# Fitting a helical minibinder to an acidic face of ubiquitin-related modifier 1

How does a binder grip a surface where carboxylates sit right beside exposed leucines? The acids need polar partners to replace the water they lose, while the leucines need close nonpolar packing. That was the problem posed by this site on ubiquitin-related modifier 1 from Malassezia vespertilionis. Nothing here was assayed, so all structures and effects on binding are computed predictions.

Target sequence: MKQLHVTVEFGGGTELLLAPPHAKTHELTLPWNEGKGGTKRPDVRALVDYIKQNLITEREELFVEGDNVRPGILVLINDSDWELEGEMDYVLQDKDHVVFISTLHGG

Starting binder: NSKEELIELILKLIRRTIEKYFRNLKKVIKERKKFGGKTVRKLIKRITRRFYRVIRKYFKILKKLL

Predicted structure:
Amino acid sequence: MKQLHVTVEFGGGTELLLAPPHAKTHELTLPWNEGKGGTKRPDVRALVDYIKQNLITEREELFVEGDNVRPGILVLINDSDWELEGEMDYVLQDKDHVVFISTLHGG
Amino acid sequence: NSKEELIELILKLIRRTIEKYFRNLKKVIKERKKFGGKTVRKLIKRITRRFYRVIRKYFKILKKLL
Repeated sequence: MKQLHVTVEFGGGTELLLAPPHAKTHELTLPWNEGKGGTKRPDVRALVDYIKQNLITEREELFVEGDNVRPGILVLINDSDWELEGEMDYVLQDKDHVVFISTLHGG
Repeated sequence: NSKEELIELILKLIRRTIEKYFRNLKKVIKERKKFGGKTVRKLIKRITRRFYRVIRKYFKILKKLL
């Protein structure tokens, strides 16, 4: 069975966009092959789509803007800024830890 | 509080970004014979561009918090 286990952490108020109890940390099992056919591992784009479709229950515009993560949200992959790792095109590895932290929370 | 926590996080991320930049440069230079000269220059430029973009982002955040 081809499954990918990823920990996702929400902070800076982004957790409030999810259903109660607004848990900050989520252990996800992602479908393999969310890349366009074949046996490719999902990338961050697939993860963001998963979060939009399965975890966000309100105010989606505070998490994504167009096809991208909203400006002002820091995205970390294993303690490294996602811009250093390839952003949306970073191919997830098993047990990756991805963090979304809003820096524009309320102010 | 959350403002102070964010400042501390950004400072930590700046340090980590500098360290990763250095490691990435050393790796490219150490393995330069495995690549063509044009490829080495392209890799160094890309690594450096990503570094500066991230650092500028972090300084913008710090400026807003101060």

The target offered Leu74, Leu76 and Ile101 on strands, Asp79, Ser80, Asp81 and Thr103 in loops, and Glu83, Leu84 and Glu85 in a helix. The 66-residue binder met this surface with two helices. Each trial made substitutions in the parent sequence, meaning the best design up to that point, and was compared with it.

## Trial 1: L13K

L13K was predicted to make the binder far less potent. Leu13, on the first helix, had packed against target Leu76. Lysine kept that contact and added a salt bridge to target Asp79, while binder Arg50 lost target Leu84. The ion pair probably could not repay the cost of bringing a charge into a hydrophobic contact.

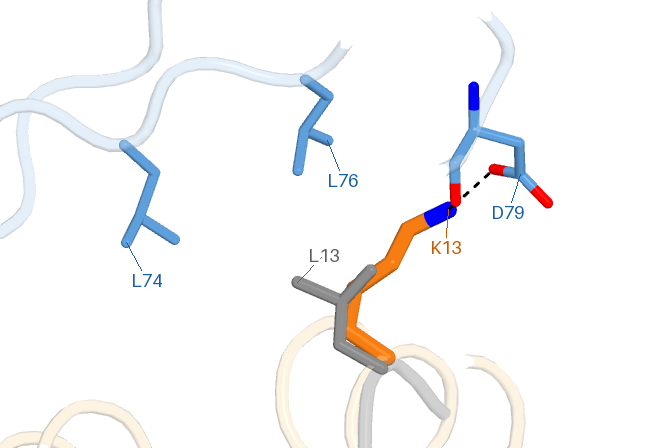
L13K near target Leu74, Leu76 and Asp79, with the old side chain gray, the new one orange and target residues blue. These views use one predicted model apiece and draw its polar contacts as dashes; the text goes by what most predictions agree on, which may be fewer bonds.

## Trial 2: R16L, V54P, Y58W

These substitutions likely disfavored complex formation strongly, and no reliable bound structure emerged. In the parent, Arg16 had paired with target Asp79, Val54 had nestled against target Asp81, Glu83 and Leu84, and Tyr58 had hydrogen-bonded to that same Asp81. Losing the charge, losing the hydroxyl or putting proline in the second helix could each have hurt.

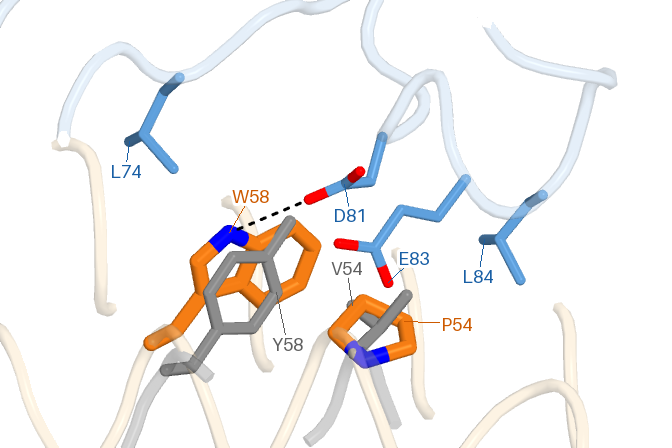
V54P and Y58W with target Leu74, Asp81, Glu83 and Leu84.

## Trial 3: L13I, V54H, K57D

In this binder, the trio sharply reduced predicted binding, leaving its placement uncertain. Lys57 had bridged target Asp81 and Glu83, so an aspartate there would presumably have been repelled. Reshaping the packing residues Leu13 and Val54 may have contributed too.

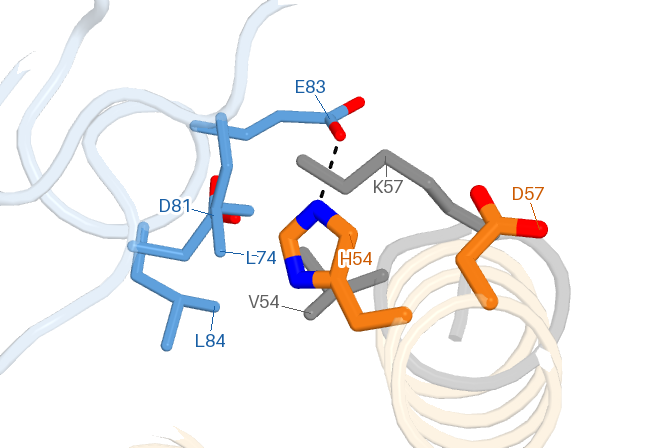
V54H and K57D beside target Leu74, Asp81, Glu83 and Leu84.

## Trial 4: R50A, R53K, I61V, K64P

This variant's interface was likely worse than the parent's. Ala50 only grazed target Leu84, where arginine had packed, and Lys53 lay against target Glu83 without the former salt bridge. Val61 settled onto target Thr103. Position 64 had no lasting target contact either way, though proline may have frayed the helix end. No single cause could be isolated.

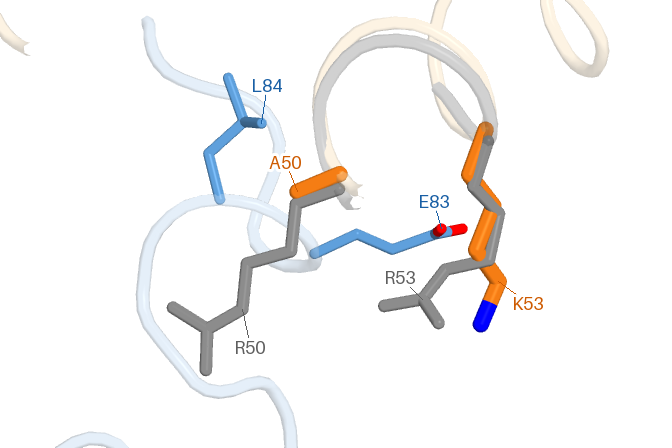
R50A and R53K next to target Glu83 and Leu84.

## Trial 5: K57R

If tested, K57R would be expected to fall behind the parent sequence. Arginine kept the salt bridges to target Asp81 and Glu83 but gave up lysine's packing on target Leu74, and binder Arg50 slipped off target Leu84. Charge alone was apparently insufficient: lysine's slimmer side chain seemed better able to serve both the acids and the leucine.

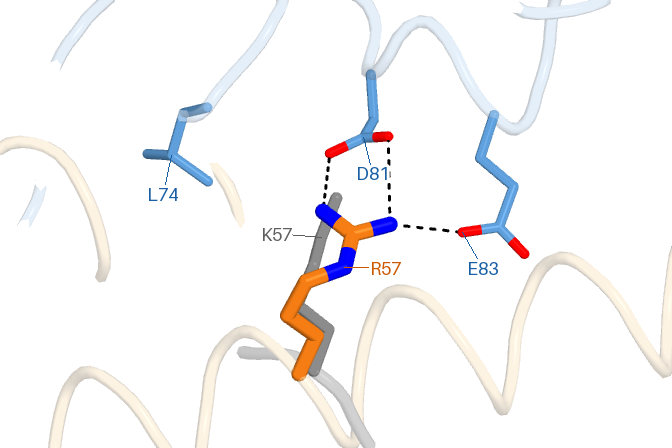
K57R among target Leu74, Asp81 and Glu83.

## Trial 6: L6A, L13M, V54A

This combination rendered the binder much less potent by prediction. Ala6 no longer reached target Thr103, although Met13 still met target Leu76. Ala54 traded valine's packing on target Asp81, Glu83 and Leu84 for a backbone hydrogen bond to Glu83. The two alanines plausibly left the interface underfilled.

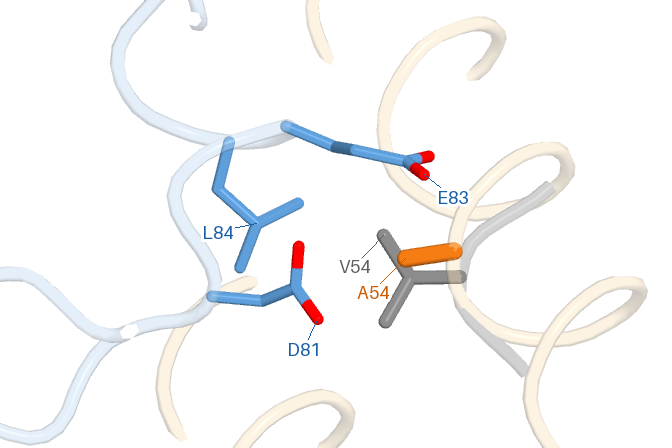
V54A facing target Asp81, Glu83 and Leu84.

## Trial 7: L6M, K12W, F35Y

Together these likely favored complex formation, and the variant became the parent sequence. Met6 packed on target Thr103 as leucine had. Lys12 had made no persistent contact, whereas Trp12 lay against target Asp79, which binder Arg16 now only brushed. Loop residue 35 stayed out of the interface. The indole's broad surface may have helped, but it was never tried alone.

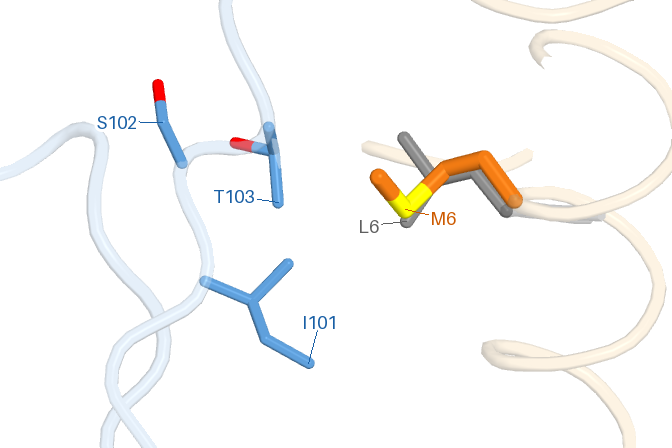
L6M near target Ile101, Ser102 and Thr103.

## Trial 8: L13M, K20Q, R50E, F51S

These four substitutions greatly reduced modelled binding. Met13 retained target Leu76, but Gln20 lost lysine's salt bridge to target Glu85 and its packing on target Leu84. Glu50 also loosened from that leucine, while position 51 remained marginal. Removing two positive charges and adding a negative one probably suited this acidic surface poorly.

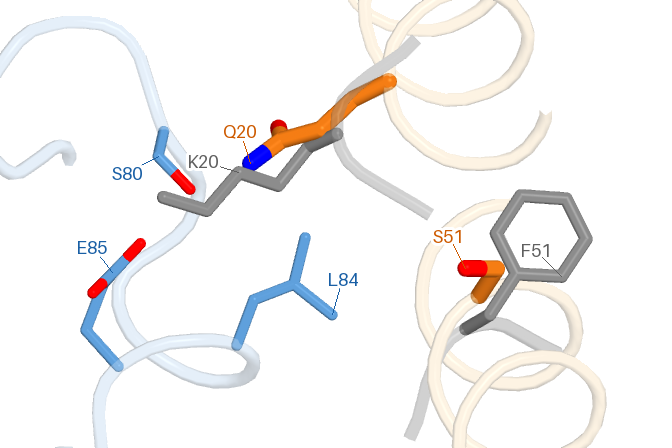
K20Q and F51S with target Ser80, Leu84 and Glu85.

## Trial 9: L13D, R50L, V54Q, Y58W

The predicted interface was far poorer than the parent's, with no dependable binding geometry. Asp13 replaced the partner of target Leu76 with a carboxylate, and Gln54 put a longer, polar group in valine's packing site. Arg50 and Tyr58, which had contacted target Leu84 and Asp81, changed too, so the blame could not be divided.

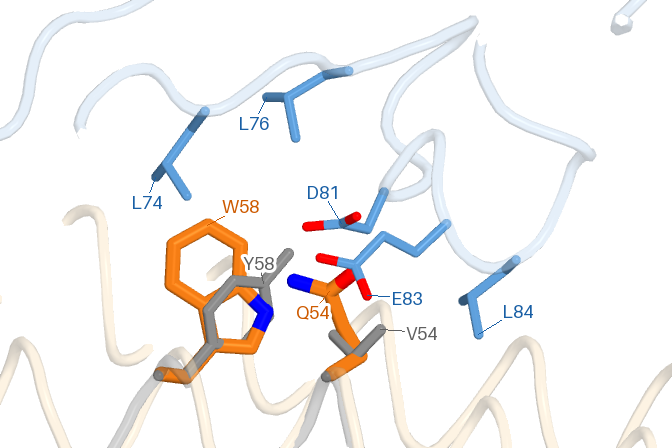
V54Q and Y58W, laid onto the earlier design's pose, with target Leu74, Leu76, Asp81, Glu83 and Leu84.

## Trial 10: K3R, W12R, R16K, R50A

In a test, this variant should come out about level with the parent sequence. Arg12 lost tryptophan's contact with target Asp79, but Lys16 packed there instead, perhaps compensating. Ala50 gave up most of its contact with target Leu84, and position 3 stayed uninvolved. Neither Trp12 nor Arg50 appeared indispensable in this setting.

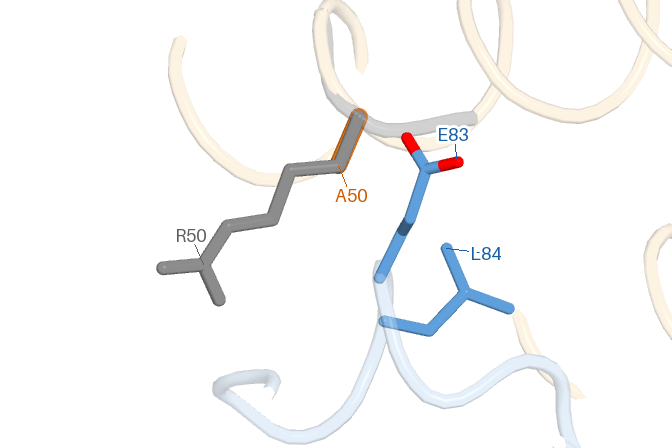
R50A opposite target Glu83 and Leu84.

## Trial 11: T17F

T17F left the binder less potent in the prediction. Thr17, on the first helix, had only skimmed target Leu84, whereas phenylalanine packed on target Ser80, Asp81 and Leu84. Meanwhile binder Met6 lost target Thr103, and binder Lys20 lost its packing on target Leu84. The ring may have acted as a wedge, gaining local contact at the expense of the helix's overall fit.

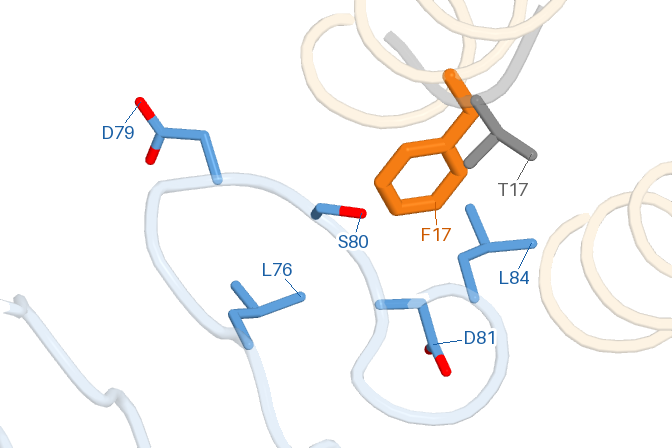
T17F amid target Leu76, Asp79, Ser80, Asp81 and Leu84.

## Trial 12: W12R, R16N, K20N, V54R

This set likely disfavored complex formation by a wide margin, and no convincing complex was obtained. It replaced the binder residues facing target Asp79 and Glu85 and put a long arginine in place of compact Val54. Crowding at that position could have outweighed any attraction to the nearby acids.

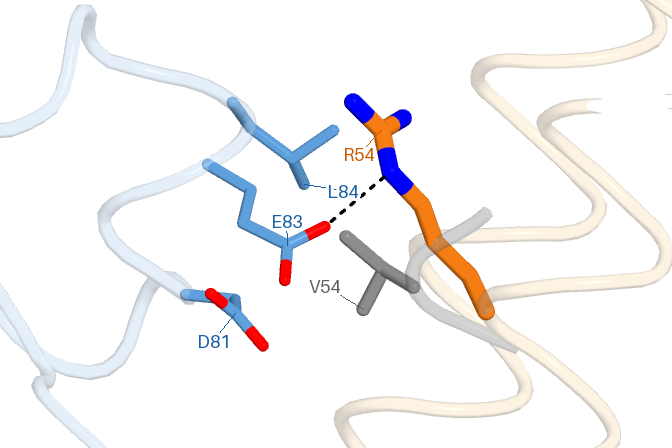
V54R by target Asp81, Glu83 and Leu84.

## Trial 13: I61L

I61L did not appreciably alter predicted binding, and the parent was retained. Ile61, late in the second helix, had packed on target Leu74 and Thr103, while leucine kept only Thr103. This edge of the interface seemed tolerant of a change in branching.

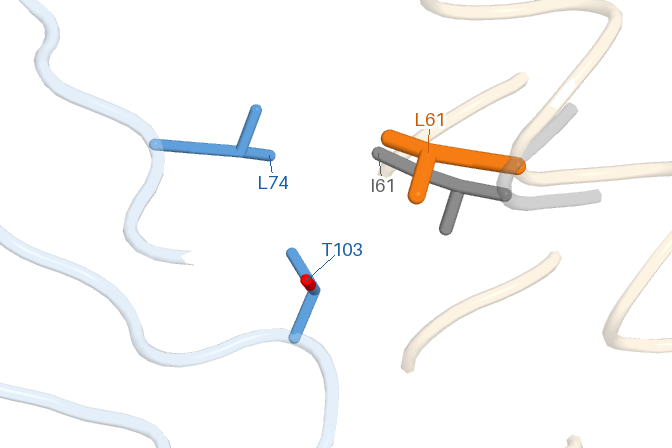
I61L alongside target Leu74 and Thr103.

## Trial 14: I10L

With I10L, the interface was likely about equal to the parent's, which again stayed. Ile10, on the first helix, had made only glancing contact with target Leu74, and leucine made none that lasted. There was probably little to lose.

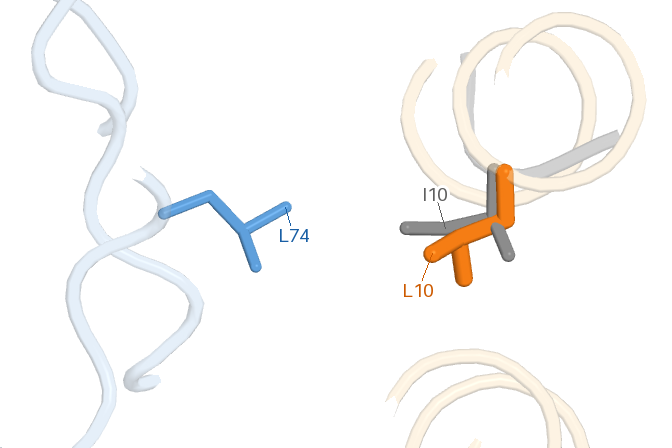
I10L near target Leu74.

## Trial 15: R16K, N24L, I55M, K60R

If tested, this variant should finish ahead, and it became the parent sequence. Lys16 brushed target Asp79 just as arginine had, and the other three positions had no sustained target contact before or after. The contacts did not explain the gain. Leucine favors a helix more than asparagine does, but any such contribution was conjecture.

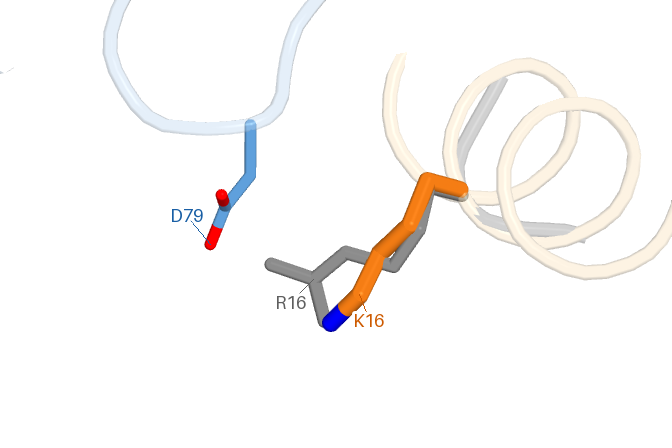
R16K beside target Asp79.

## Trial 16: L13I, K16L, Y58R, K64L

These substitutions were predicted to render the binder far less potent, with no trustworthy docking arrangement. Ile13 changed the shape presented to target Leu76, and Arg58 removed the ring and hydroxyl that had engaged target Asp81. Either seemed a likelier cause than the changes at 16 and 64, which had little or no target contact.

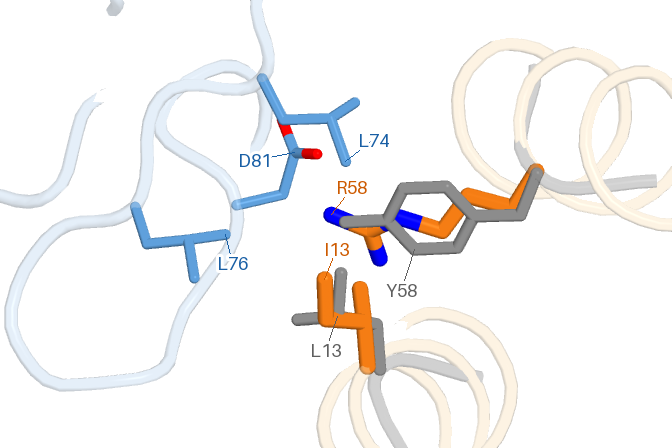
Y58R and L13I, laid onto the earlier design's pose, with target Leu74, Leu76 and Asp81.

## Trial 17: K20H

K20H likely favored complex formation and was kept. Lys20 had packed on target Leu84 and paired with target Glu85. Histidine instead hydrogen-bonded to the backbone of target Asp79 and packed on target Ser80. Binder Arg23 took over the Glu85 salt bridge, and binder Arg50 gained packing on target Leu84. The benefit plausibly came from adding a loop contact while neighbors covered lysine's former duties.

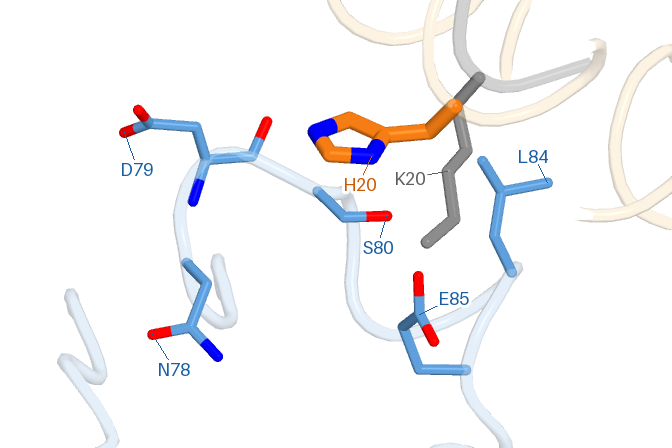
K20H with target Asn78, Asp79, Ser80, Leu84 and Glu85.

## The resulting design

The best design carried L6M, K12W, R16K, K20H, N24L, F35Y, I55M and K60R. It was predicted to bind far better than the start, through a confidently modelled interface in which binder Leu9 also packed on target Ile101 and binder Leu24 on target Leu84.

Final binder: NSKEEMIELILWLIRKTIEHYFRLLKKVIKERKKYGGKTVRKLIKRITRRFYRVMRKYFRILKKLL

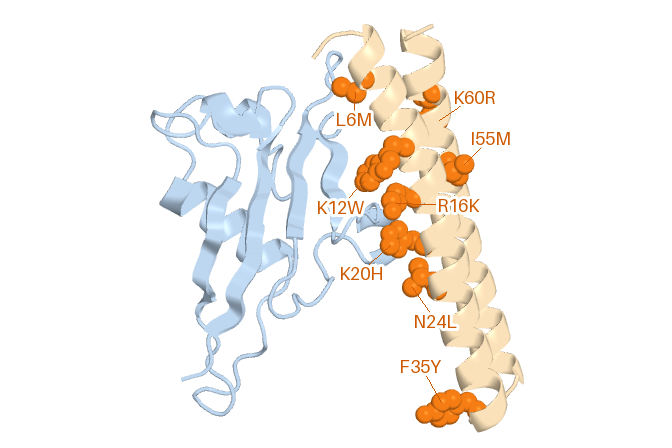
The final complex, with the target pale blue, the binder pale orange and side chains that differ from the start as orange spheres.

## What this target wants from a binder

The predictions favored leucine at binder position 13 against target Leu76, compact valine at 54, and Tyr58 hydrogen-bonded to target Asp81. Every variant that changed one of these fared far worse, although only L13K was tried alone. Binder Met6 and Leu9 extended the nonpolar packing to target Thr103 and Ile101.

Around that packing, the predictions favored well-placed polar partners. Binder Lys57 bridged target Asp81 and Glu83 while touching Leu74, binder Arg53 and Arg23 paired with target Glu83 and Glu85, and binder His20 engaged the backbone of target Asp79. Positions 10 and 61 tolerated leucine, and positions 12, 16 and 50 appeared negotiable.

The predictions argued against a charge at binder position 13, a bulky ring at 17 and arginine at 57. Less directly, they disfavored resizing Val54, placing acids opposite the target's acids and putting proline in the helices. An extra salt bridge or more local contact was no guarantee of better predicted binding when the surrounding fit suffered.